# Side-chain variants of a minibinder against a DUF433 protein

The binding site on this DUF433 domain-containing protein from Halobacteriales mixes hydrophobic side chains with arginines and carboxylates, spread over helices and loops. A binder has to cover the nonpolar surface without leaving the neighbouring charges cut off from both water and a partner. All structures and changes in binding described here come from computation, and none has been measured.

Target sequence: MRSPDVLGGDPRVEGTRVGVIHIKERLDAGDDPAQIAADYDIDLADVYHALAYYYDTPEEMDEIETRRDAFVEDIRRERPGTIERT

Starting binder, with 66 residues and three helices: SRSELVDAYVDELTRIAREEGVPAAYDRLPEIASRLLDEYGYSPDMADLMVSAMIKYVVRELAAQQ

Modelled complex:
């Protein structure tokens, strides 16, 4: 099994737009690896390879997560329902 | 505008996640990313960023409502 491929920039499972970070976040939330594989129509091995890639490349993952999280905050800031924020 | 486009997809993903579950919302991301590239002219890097951020926002908002 090869490491997850990079397509266009961010690492993702080969042949999909399922990002390594998407898989990591679901695992962090307590989702079962087999369920993750089934939901994305990928092999269980792909889930574990994505996880290995995540931990093998911490600086890259941190950069990607930082950029993504900044955009998430922009979305949150512009949506109705922002309460008790400045 | 980009703000309006993102808002529309976030609404759609939120509805899907509530009605069909979070995995179903994740299943829609490849189609959305392709449209961002093909129909709206975003770069691959930006399209990936946008869909990744949209789904994270949706998941966190749903979790916060419980």
């Amino acid at each position: 099994m090869r490491s997850p491929d990079v397509l266009g920039g961010d690492p993702r499972v080969e042949g999909t737009r399922v990002g390594v970070i998407h898989i990591k976040e679901r695992l962090d939330a307590g989702d079962d690896p087999a369920q993750i594989a089934a939901d994305y129509d990928i092999d269980l091995a792909d889930v574990y390879h994505a996880l290995a890639y995540y931990y093998d490349t911490p600086e890259e993952m941190d950069e990607i997560e930082t950029r993504r999280d900044a955009f998430v905050e922009d979305i949150r800031r512009e949506r109705p329902g922002t309460i008790e924020r400045t | 505008s980009r703000s309006e486009l993102v808002d529309a997809y976030v609404d759609e993903l939120t509805r899907i996640a509530r009605e069909e579950g979070v995995p179903a919302a994740y299943d829609r991301l490849p189609e959305i990313a392709s449209r961002l590239l093909d129909e709206y002219g975003y770069s691959p890097d930006m399209a990936d960023l946008m869909v990744s951020a949209m789904i994270k926002y949706v998941v966190r908002e749903l979790a916060a409502q419980q």

Each candidate is made from the baseline, the best design up to that point, and compared with it.

## 1. Lys56→Gln and Tyr57→Asp

In binder helix 3, Lys56 forms salt bridges with target Glu25 and Asp69, while Tyr57 lies against target Val72, Ile75, Arg76 and Arg79. With both replaced, the candidate is predicted to bind far worse. It has no reliably modelled pose. Trading a broad aromatic ring for a small carboxylate beside hydrophobic residues is plausibly costly, but this pair cannot assign the loss to either mutation.

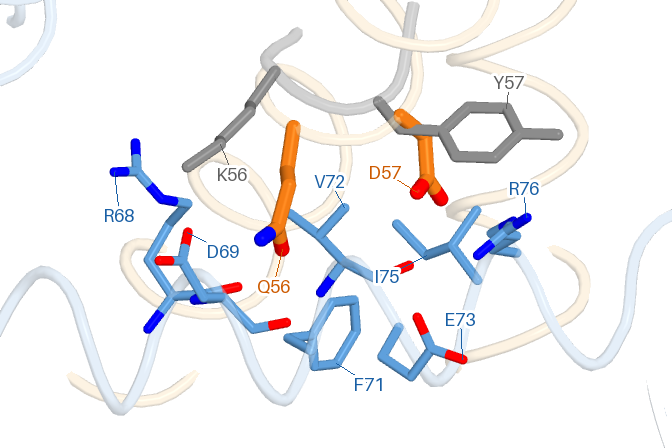
Lys56→Gln and Tyr57→Asp overlaid on the baseline pose near target Arg68, Asp69, Val72 and Ile75, with old side chains gray, new ones orange and target residues blue. Each close-up shows one of several predicted models, with close polar atoms joined by dashes; only those that persist from model to model count as bonds in the text.

## 2. Arg2→Ile and Ser52→Gln

Binder Arg2, in helix 1, only grazes target Phe71, and Ser52, in helix 3, hydrogen-bonds to target Arg68. Predicted binding is much worse with the two mutations. The binder's placement becomes uncertain. Glutamine may be too long for the space serine occupies, although its effect is not separated from that of Ile2.

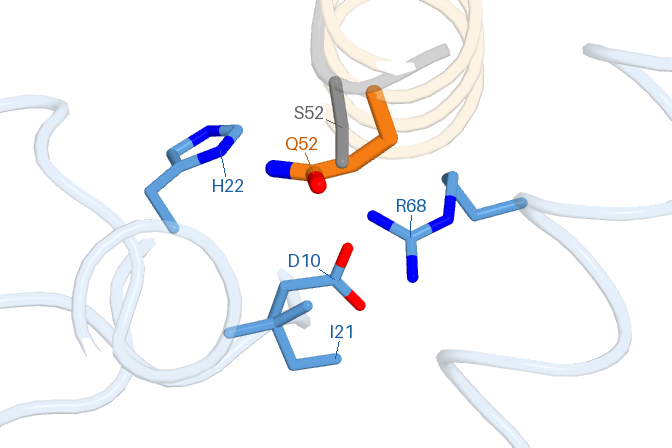
Ser52→Gln overlaid on the baseline pose, with target Asp10, Ile21, His22 and Arg68.

## 3. Pro30→Ala

Pro30 sits in binder helix 2 and has no consistent contact with the target. The alanine candidate is predicted to bind far worse. No dependable pose emerges, and the contacts do not explain the loss. Proline restricts the backbone, so it may help set the shape of this helix.

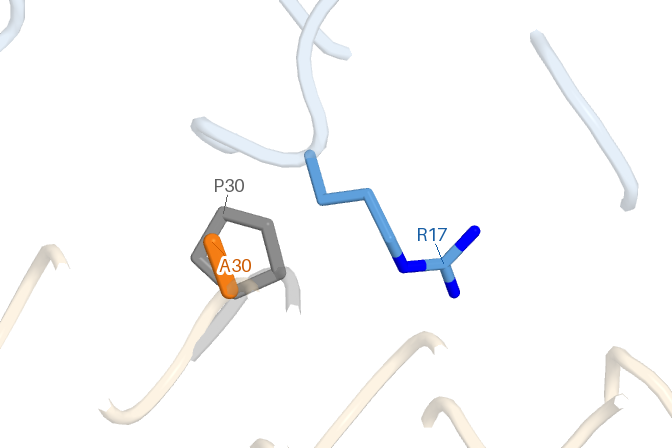
Pro30→Ala overlaid on the baseline pose beside target Arg17.

## 4. Met54→Leu and Tyr57→Leu

In binder helix 3, Met54 brushes target Ile75, and Tyr57 covers target Val72, Ile75, Arg76 and Arg79. The double leucine candidate is predicted to bind worse. Its contacts cannot be assigned with confidence. Leucine remains hydrophobic but may lack the reach of the tyrosine ring, and the change at position 54 could also contribute.

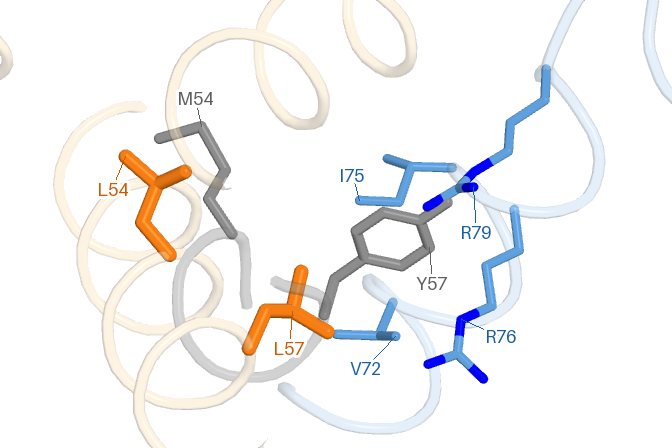
Met54→Leu and Tyr57→Leu with target Val72, Ile75, Arg76 and Arg79.

## 5. Ala33→Leu

Ala33, in binder helix 2, makes no lasting contact with the target. Enlarging it to leucine gives much worse predicted binding. The model finds no convincing pose, and no direct contact accounts for this. The added bulk may crowd the binder's own helices or the approaching target.

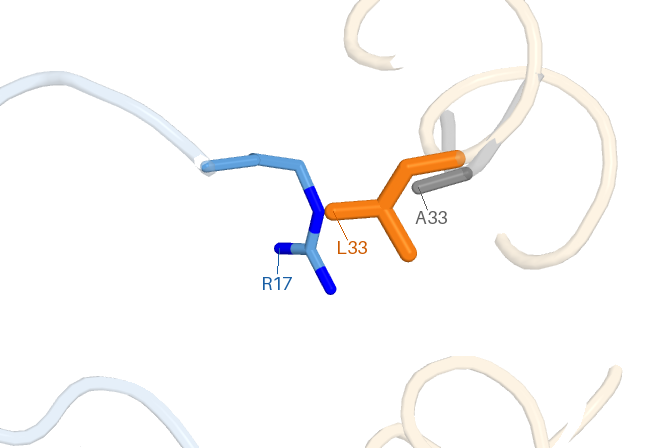
Ala33→Leu overlaid on the baseline pose near target Arg17.

## 6. Leu37→Gln

Further along binder helix 2, Leu37 also lacks a regular partner on the target. With glutamine here, predicted binding is about the same, and the starting design remains the baseline. Gln37 hydrogen-bonds to target Arg17, but binder Tyr26 loses its packing against target His22, and binder Lys56 its salt bridge to target Glu25. The gain and losses may cancel.

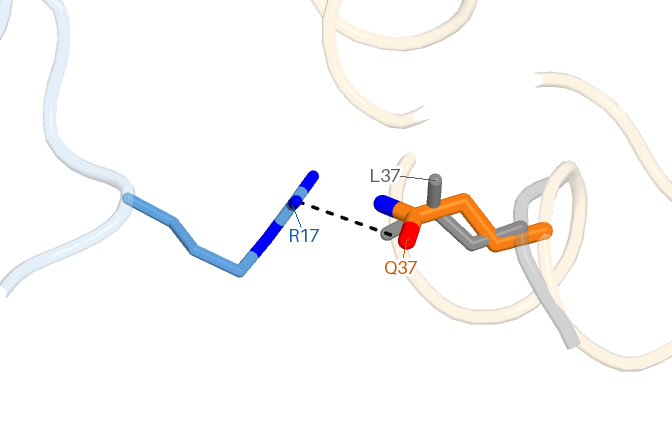
Leu37→Gln beside target Arg17, with the baseline binder overlaid on the new pose.

## 7. Val6→Ile and Lys56→Gln

Val6, in binder helix 1, rests on target Phe71 and Ile75. Binder Lys56 pairs with target Glu25 and Asp69 but also lies near the positive charge of target Arg68. The candidate is predicted to bind about as well as the baseline and is not kept.

In a shifted pose, Ile6 retains valine's partners, Gln56 hydrogen-bonds to target Glu25 and Arg68, and binder Arg60 pairs with target Asp69 while approaching Arg68. The new polar contacts may stand in for the old ones.

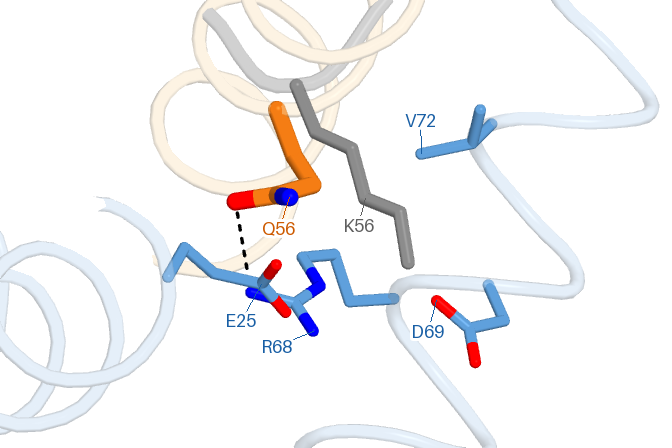
Lys56→Gln in the double mutant, with target Glu25, Arg68, Asp69 and Val72.

## 8. Lys56→Gln

This candidate changes only binder Lys56, which lies along target Arg68 and Val72 in addition to making its salt bridges. Predicted binding is essentially unchanged, and the baseline stays. The pose shifts, and Gln56 keeps the packing and hydrogen-bonds to Arg68, while binder Ser52 loses its bond to that residue. The lysine's charge thus appears dispensable, which points to Tyr57→Asp as the likely main cause of the loss in candidate 1.

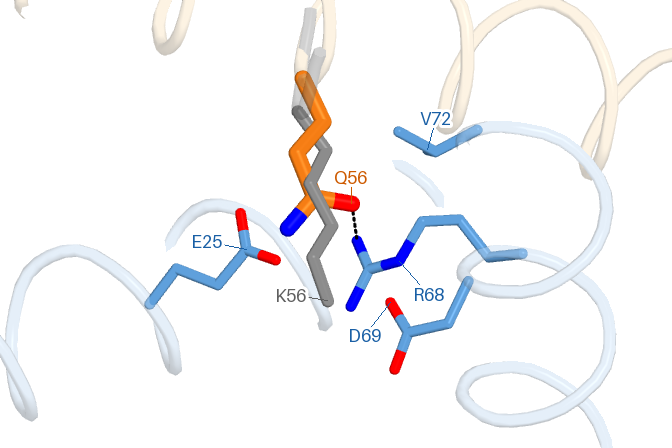
Lys56→Gln alone, with target Glu25, Arg68, Asp69 and Val72.

## 9. Val6→Tyr

Binder Val6, which contacts target Phe71 and Ile75, is replaced with an aromatic residue. The candidate is predicted to bind far worse. It adopts no well-defined pose. Since isoleucine is tolerated in candidate 7, the position probably has room for a branched aliphatic side chain but not for a phenol ring.

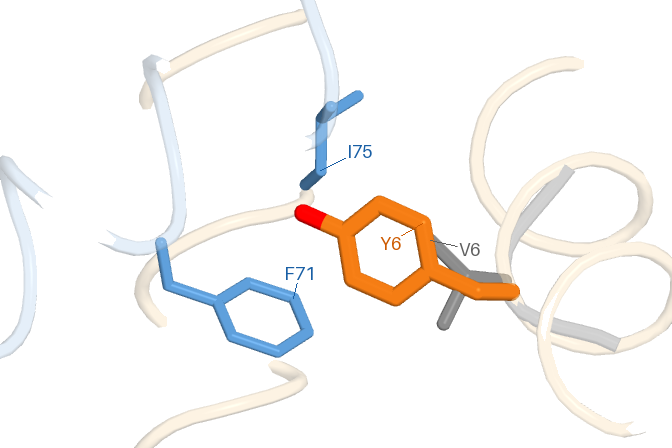
Val6→Tyr overlaid on the baseline pose, with target Phe71 and Ile75.

## 10. Asp27→Tyr and Asp45→Ala

Asp27, in binder helix 2, makes marginal contact with target Asp39, as does Asp45, in helix 3, with target Arg67. This candidate is predicted to bind far better and becomes the baseline.

Tyr27 lies against target Asp39 and Tyr40, and the backbone of Ala45 hydrogen-bonds to that of target Gly8. Binder Tyr26 gains packing and a hydrogen bond with target Glu25, which loses its salt bridge to binder Lys56. Removing a carboxylate near Asp39 may relieve repulsion, and alanine may let the target loop approach, but neither mutation can be credited alone.

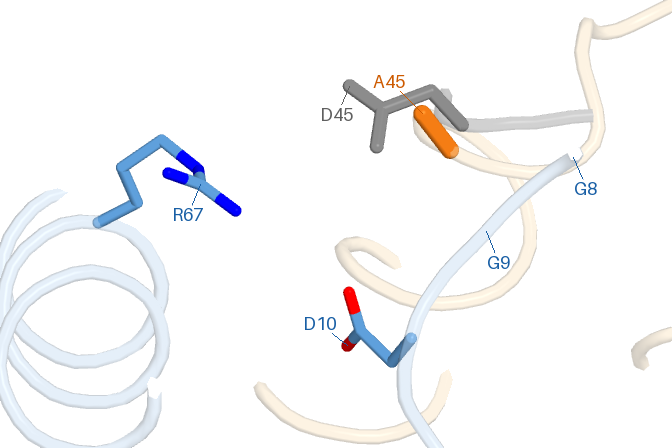
Asp45→Ala with target Gly8, Gly9, Asp10 and Arg67.

## 11. Val51→Phe

Val51, in binder helix 3, just reaches target His22. Phenylalanine makes predicted binding much worse. The ring engages His22 no more than valine does, and binder Tyr26, Pro30 and Ser34 lose contacts with target Glu25 or Arg17. Its bulk may push helix 2 out of position.

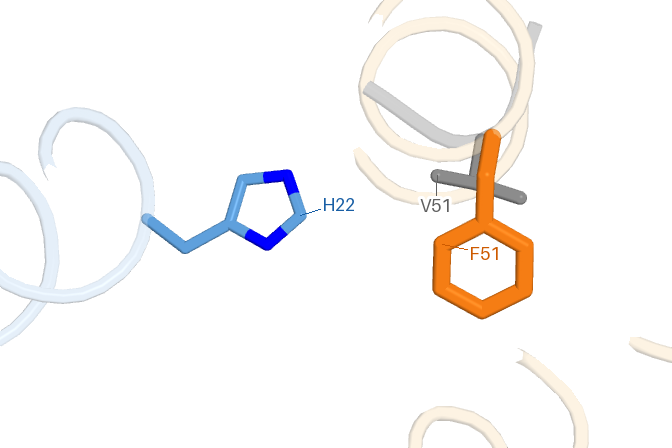
Val51→Phe beside target His22.

## 12. Pro44→Glu

Pro44, early in binder helix 3, lightly touches target loop residues Gly8 and Gly9. With glutamate, the candidate is predicted to bind far better, and the mutation is carried forward. Glu44 sits against Gly8 and forms salt bridges with target Arg12 and Arg17. Binder Asp48 also pairs with Arg17, while binder Leu37 and Pro30 settle against target Arg17 and Val18, respectively. Matching the positive charge of these loop residues is the likely benefit.

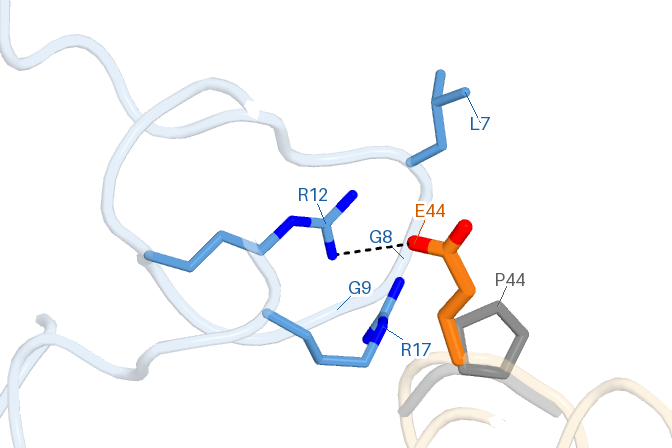
Pro44→Glu with target Gly8, Gly9, Arg12 and Arg17.

## 13. Tyr27→Ala and Arg60→Glu

Binder Tyr27 covers target Asp39 and Tyr40, and Arg60, in helix 3, is close to the like charge of target Arg76. Together the mutations give far worse predicted binding. Ala27 reaches only Asp39, and Glu60 hardly meets Arg76. Helix 1 contacts also rearrange, with binder Arg2 replacing Ser3 at target Glu78. Lost bulk at position 27 may be responsible, though Glu60 cannot be excluded.

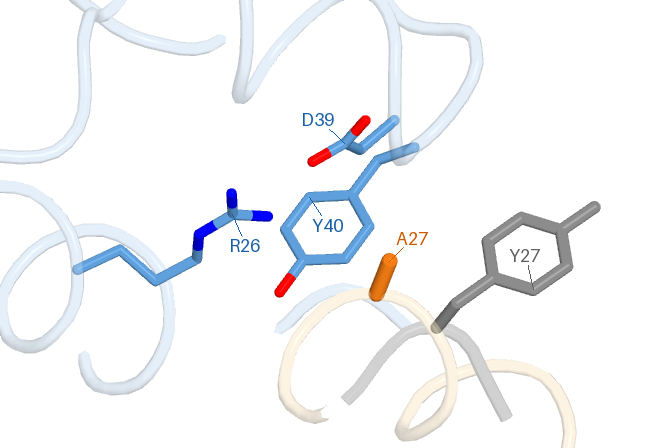
Tyr27→Ala with target Arg26, Asp39 and Tyr40.

## 14. Leu37→Gln

In the current baseline, binder Leu37 lies against target Arg17. The glutamine candidate is predicted to bind much worse. Gln37 scarcely contacts Arg17, and binder Tyr26 loses its hold on target Glu25. The same mutation is neutral in candidate 6, which suggests that position 37 matters once this part of the binder has closed against the target.

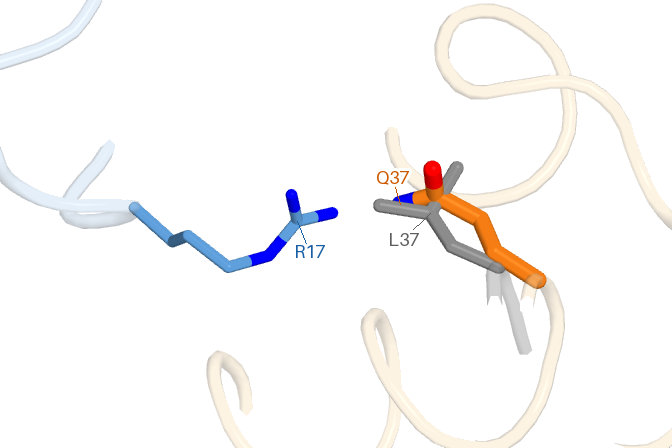
Leu37→Gln beside target Arg17.

## 15. Tyr26→Phe

Tyr26, in binder helix 2, nestles among target His22, Glu25 and Arg26, with a hydrogen bond to Glu25 and a backbone-mediated one to target Tyr40. Removing its hydroxyl leaves a candidate predicted to bind far worse. No trustworthy pose remains. Because the ring is preserved, hydrogen bonding by the hydroxyl probably anchors this region.

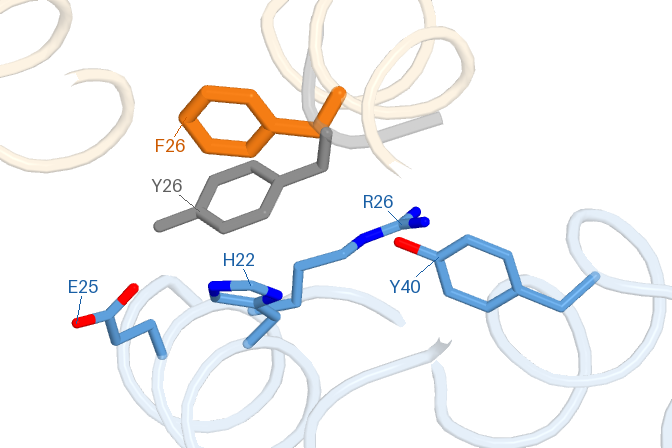
Tyr26→Phe overlaid on the baseline pose, with target His22, Glu25, Arg26 and Tyr40.

## 16. Leu37→Ile and Lys56→Arg

Binder Leu37 contacts target Arg17, while Lys56 runs along target Arg68 and Val72 and pairs with target Asp69. Predicted binding holds about level, and neither mutation is kept. Arg56 preserves the packing, and binder Arg60 takes over the salt bridge. Like Gln37 in candidate 14, Ile37 only skims Arg17, so hydrophobic character at this position may count for more than that particular contact.

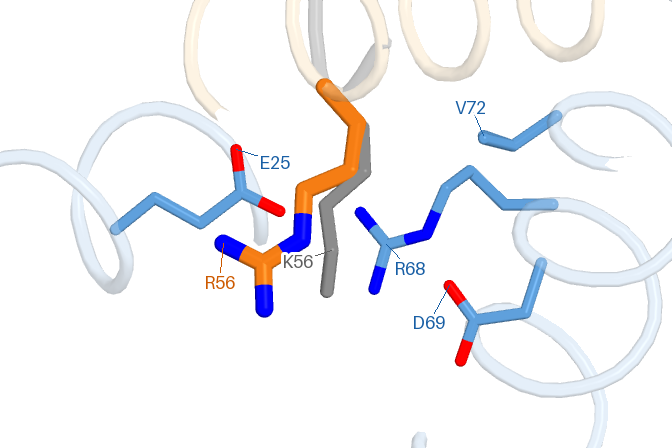
Lys56→Arg with target Glu25, Arg68, Asp69 and Val72.

## 17. Glu44→Trp

Binder Glu44 touches target Gly8 and bridges target Arg12 and Arg17. With tryptophan in its place, the design is predicted to bind much worse. Trp44 makes only glancing contact with target Leu7 and Gly8, and binder Tyr26 loses its hydrogen bonds. As neither proline nor tryptophan matches glutamate, the position seems to call for negative charge.

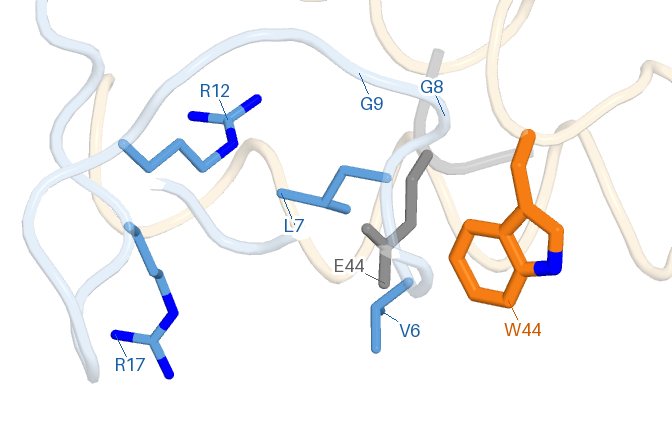
Glu44→Trp with target Leu7, Gly8, Arg12 and Arg17.

## 18. Tyr27→Ile and Arg60→Asp

Binder Tyr27 rests on target Asp39 and Tyr40, and binder Arg60 faces target Arg76. The candidate is predicted to bind better, and both mutations enter the baseline.

Ile27 packs against Asp39 alone. Asp60 has little contact with Arg76, but its binder neighbour Glu61 gains a salt bridge there, perhaps because repulsion is relieved. Candidate 13 also removes Arg60 and the position 27 contact with Tyr40, so those changes alone do not explain the gain. The difference may lie in isoleucine's greater bulk than alanine, in aspartate versus glutamate, or in both.

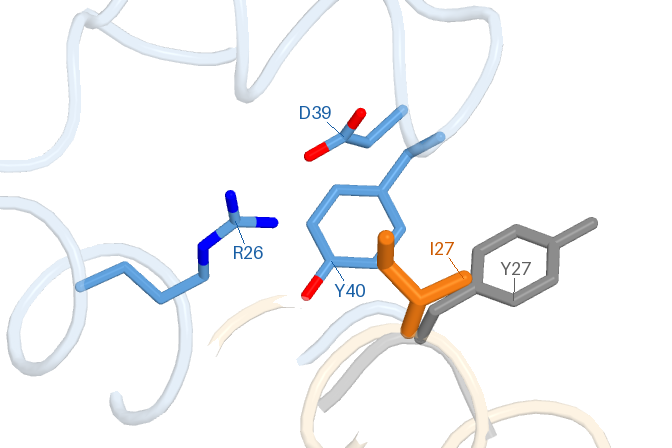
Tyr27→Ile with target Arg26, Asp39 and Tyr40.

## 19. Met46→Glu

Met46, in binder helix 3, touches target Phe71 in the starting design but has no persistent target contact in this baseline. Glutamate makes no appreciable difference to predicted binding and is not kept. Glu46 likewise finds no steady partner, although binder Arg2 and Ala45 gain contacts with target Phe71 and Gly8, respectively. The position is probably peripheral in this pose.

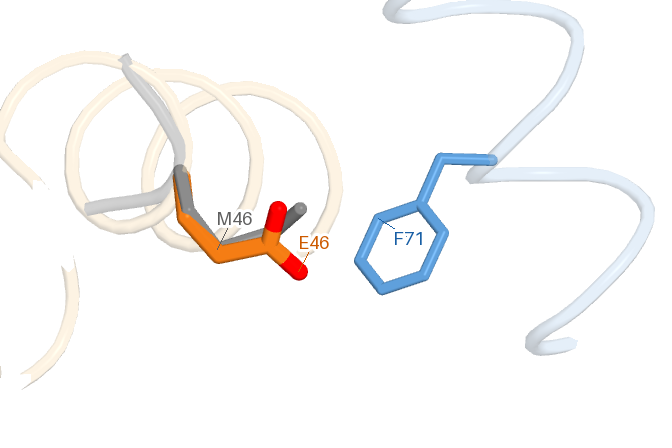
Met46→Glu near target Phe71.

## The best design and what the target favors

Candidate 18 is the best design overall and is predicted to bind far better than the start, from which it differs by Asp27→Ile, Pro44→Glu, Asp45→Ala and Arg60→Asp.

Final sequence: SRSELVDAYVDELTRIAREEGVPAAYIRLPEIASRLLDEYGYSEAMADLMVSAMIKYVVDELAAQQ

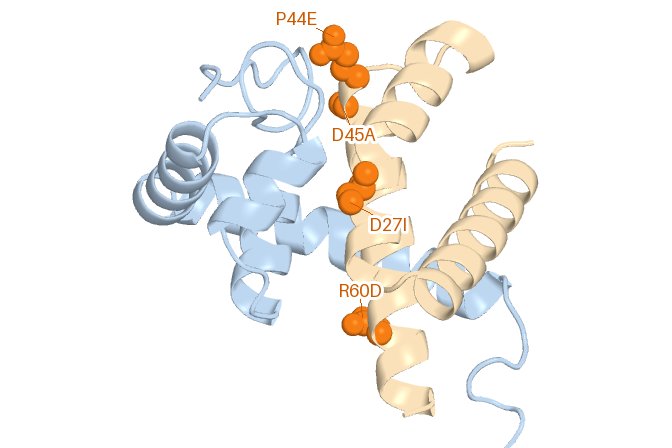
The whole final complex, with the target pale blue, the binder pale orange and the side chains that differ from the start as orange spheres.

Against target Phe71, Val72 and Ile75, the predictions favor a closely fitted nonpolar face, supplied by binder Val6, Leu49, Met50, Ala53 and Tyr57. Position 6 suits a branched aliphatic residue, and position 57 appears to prefer its aromatic ring. At the rim, binder Asp7 and Asp11 pair with target Arg79, and binder Glu61 with target Arg76, although these acids are not themselves varied.

Toward the target's loops, the predictions favor a carboxylate at binder position 44. In the final model it pairs with target Arg12, while binder Asp48 pairs with target Arg17. Binder helix 2 does best with a tyrosine at 26 to hydrogen-bond to target Glu25, a proline at 30 and a hydrophobic residue at 37. A sizeable uncharged residue at 27, alanine at 45 and aspartate at 60 are also favored, though only on the evidence of paired mutations.

Binder positions 46 and 56 tolerate the substitutions tried. The changes to avoid, according to the predictions, are much bulkier side chains at 6, 33 and 51, and loss of the Tyr26 hydroxyl, the Pro30 ring or the Glu44 charge.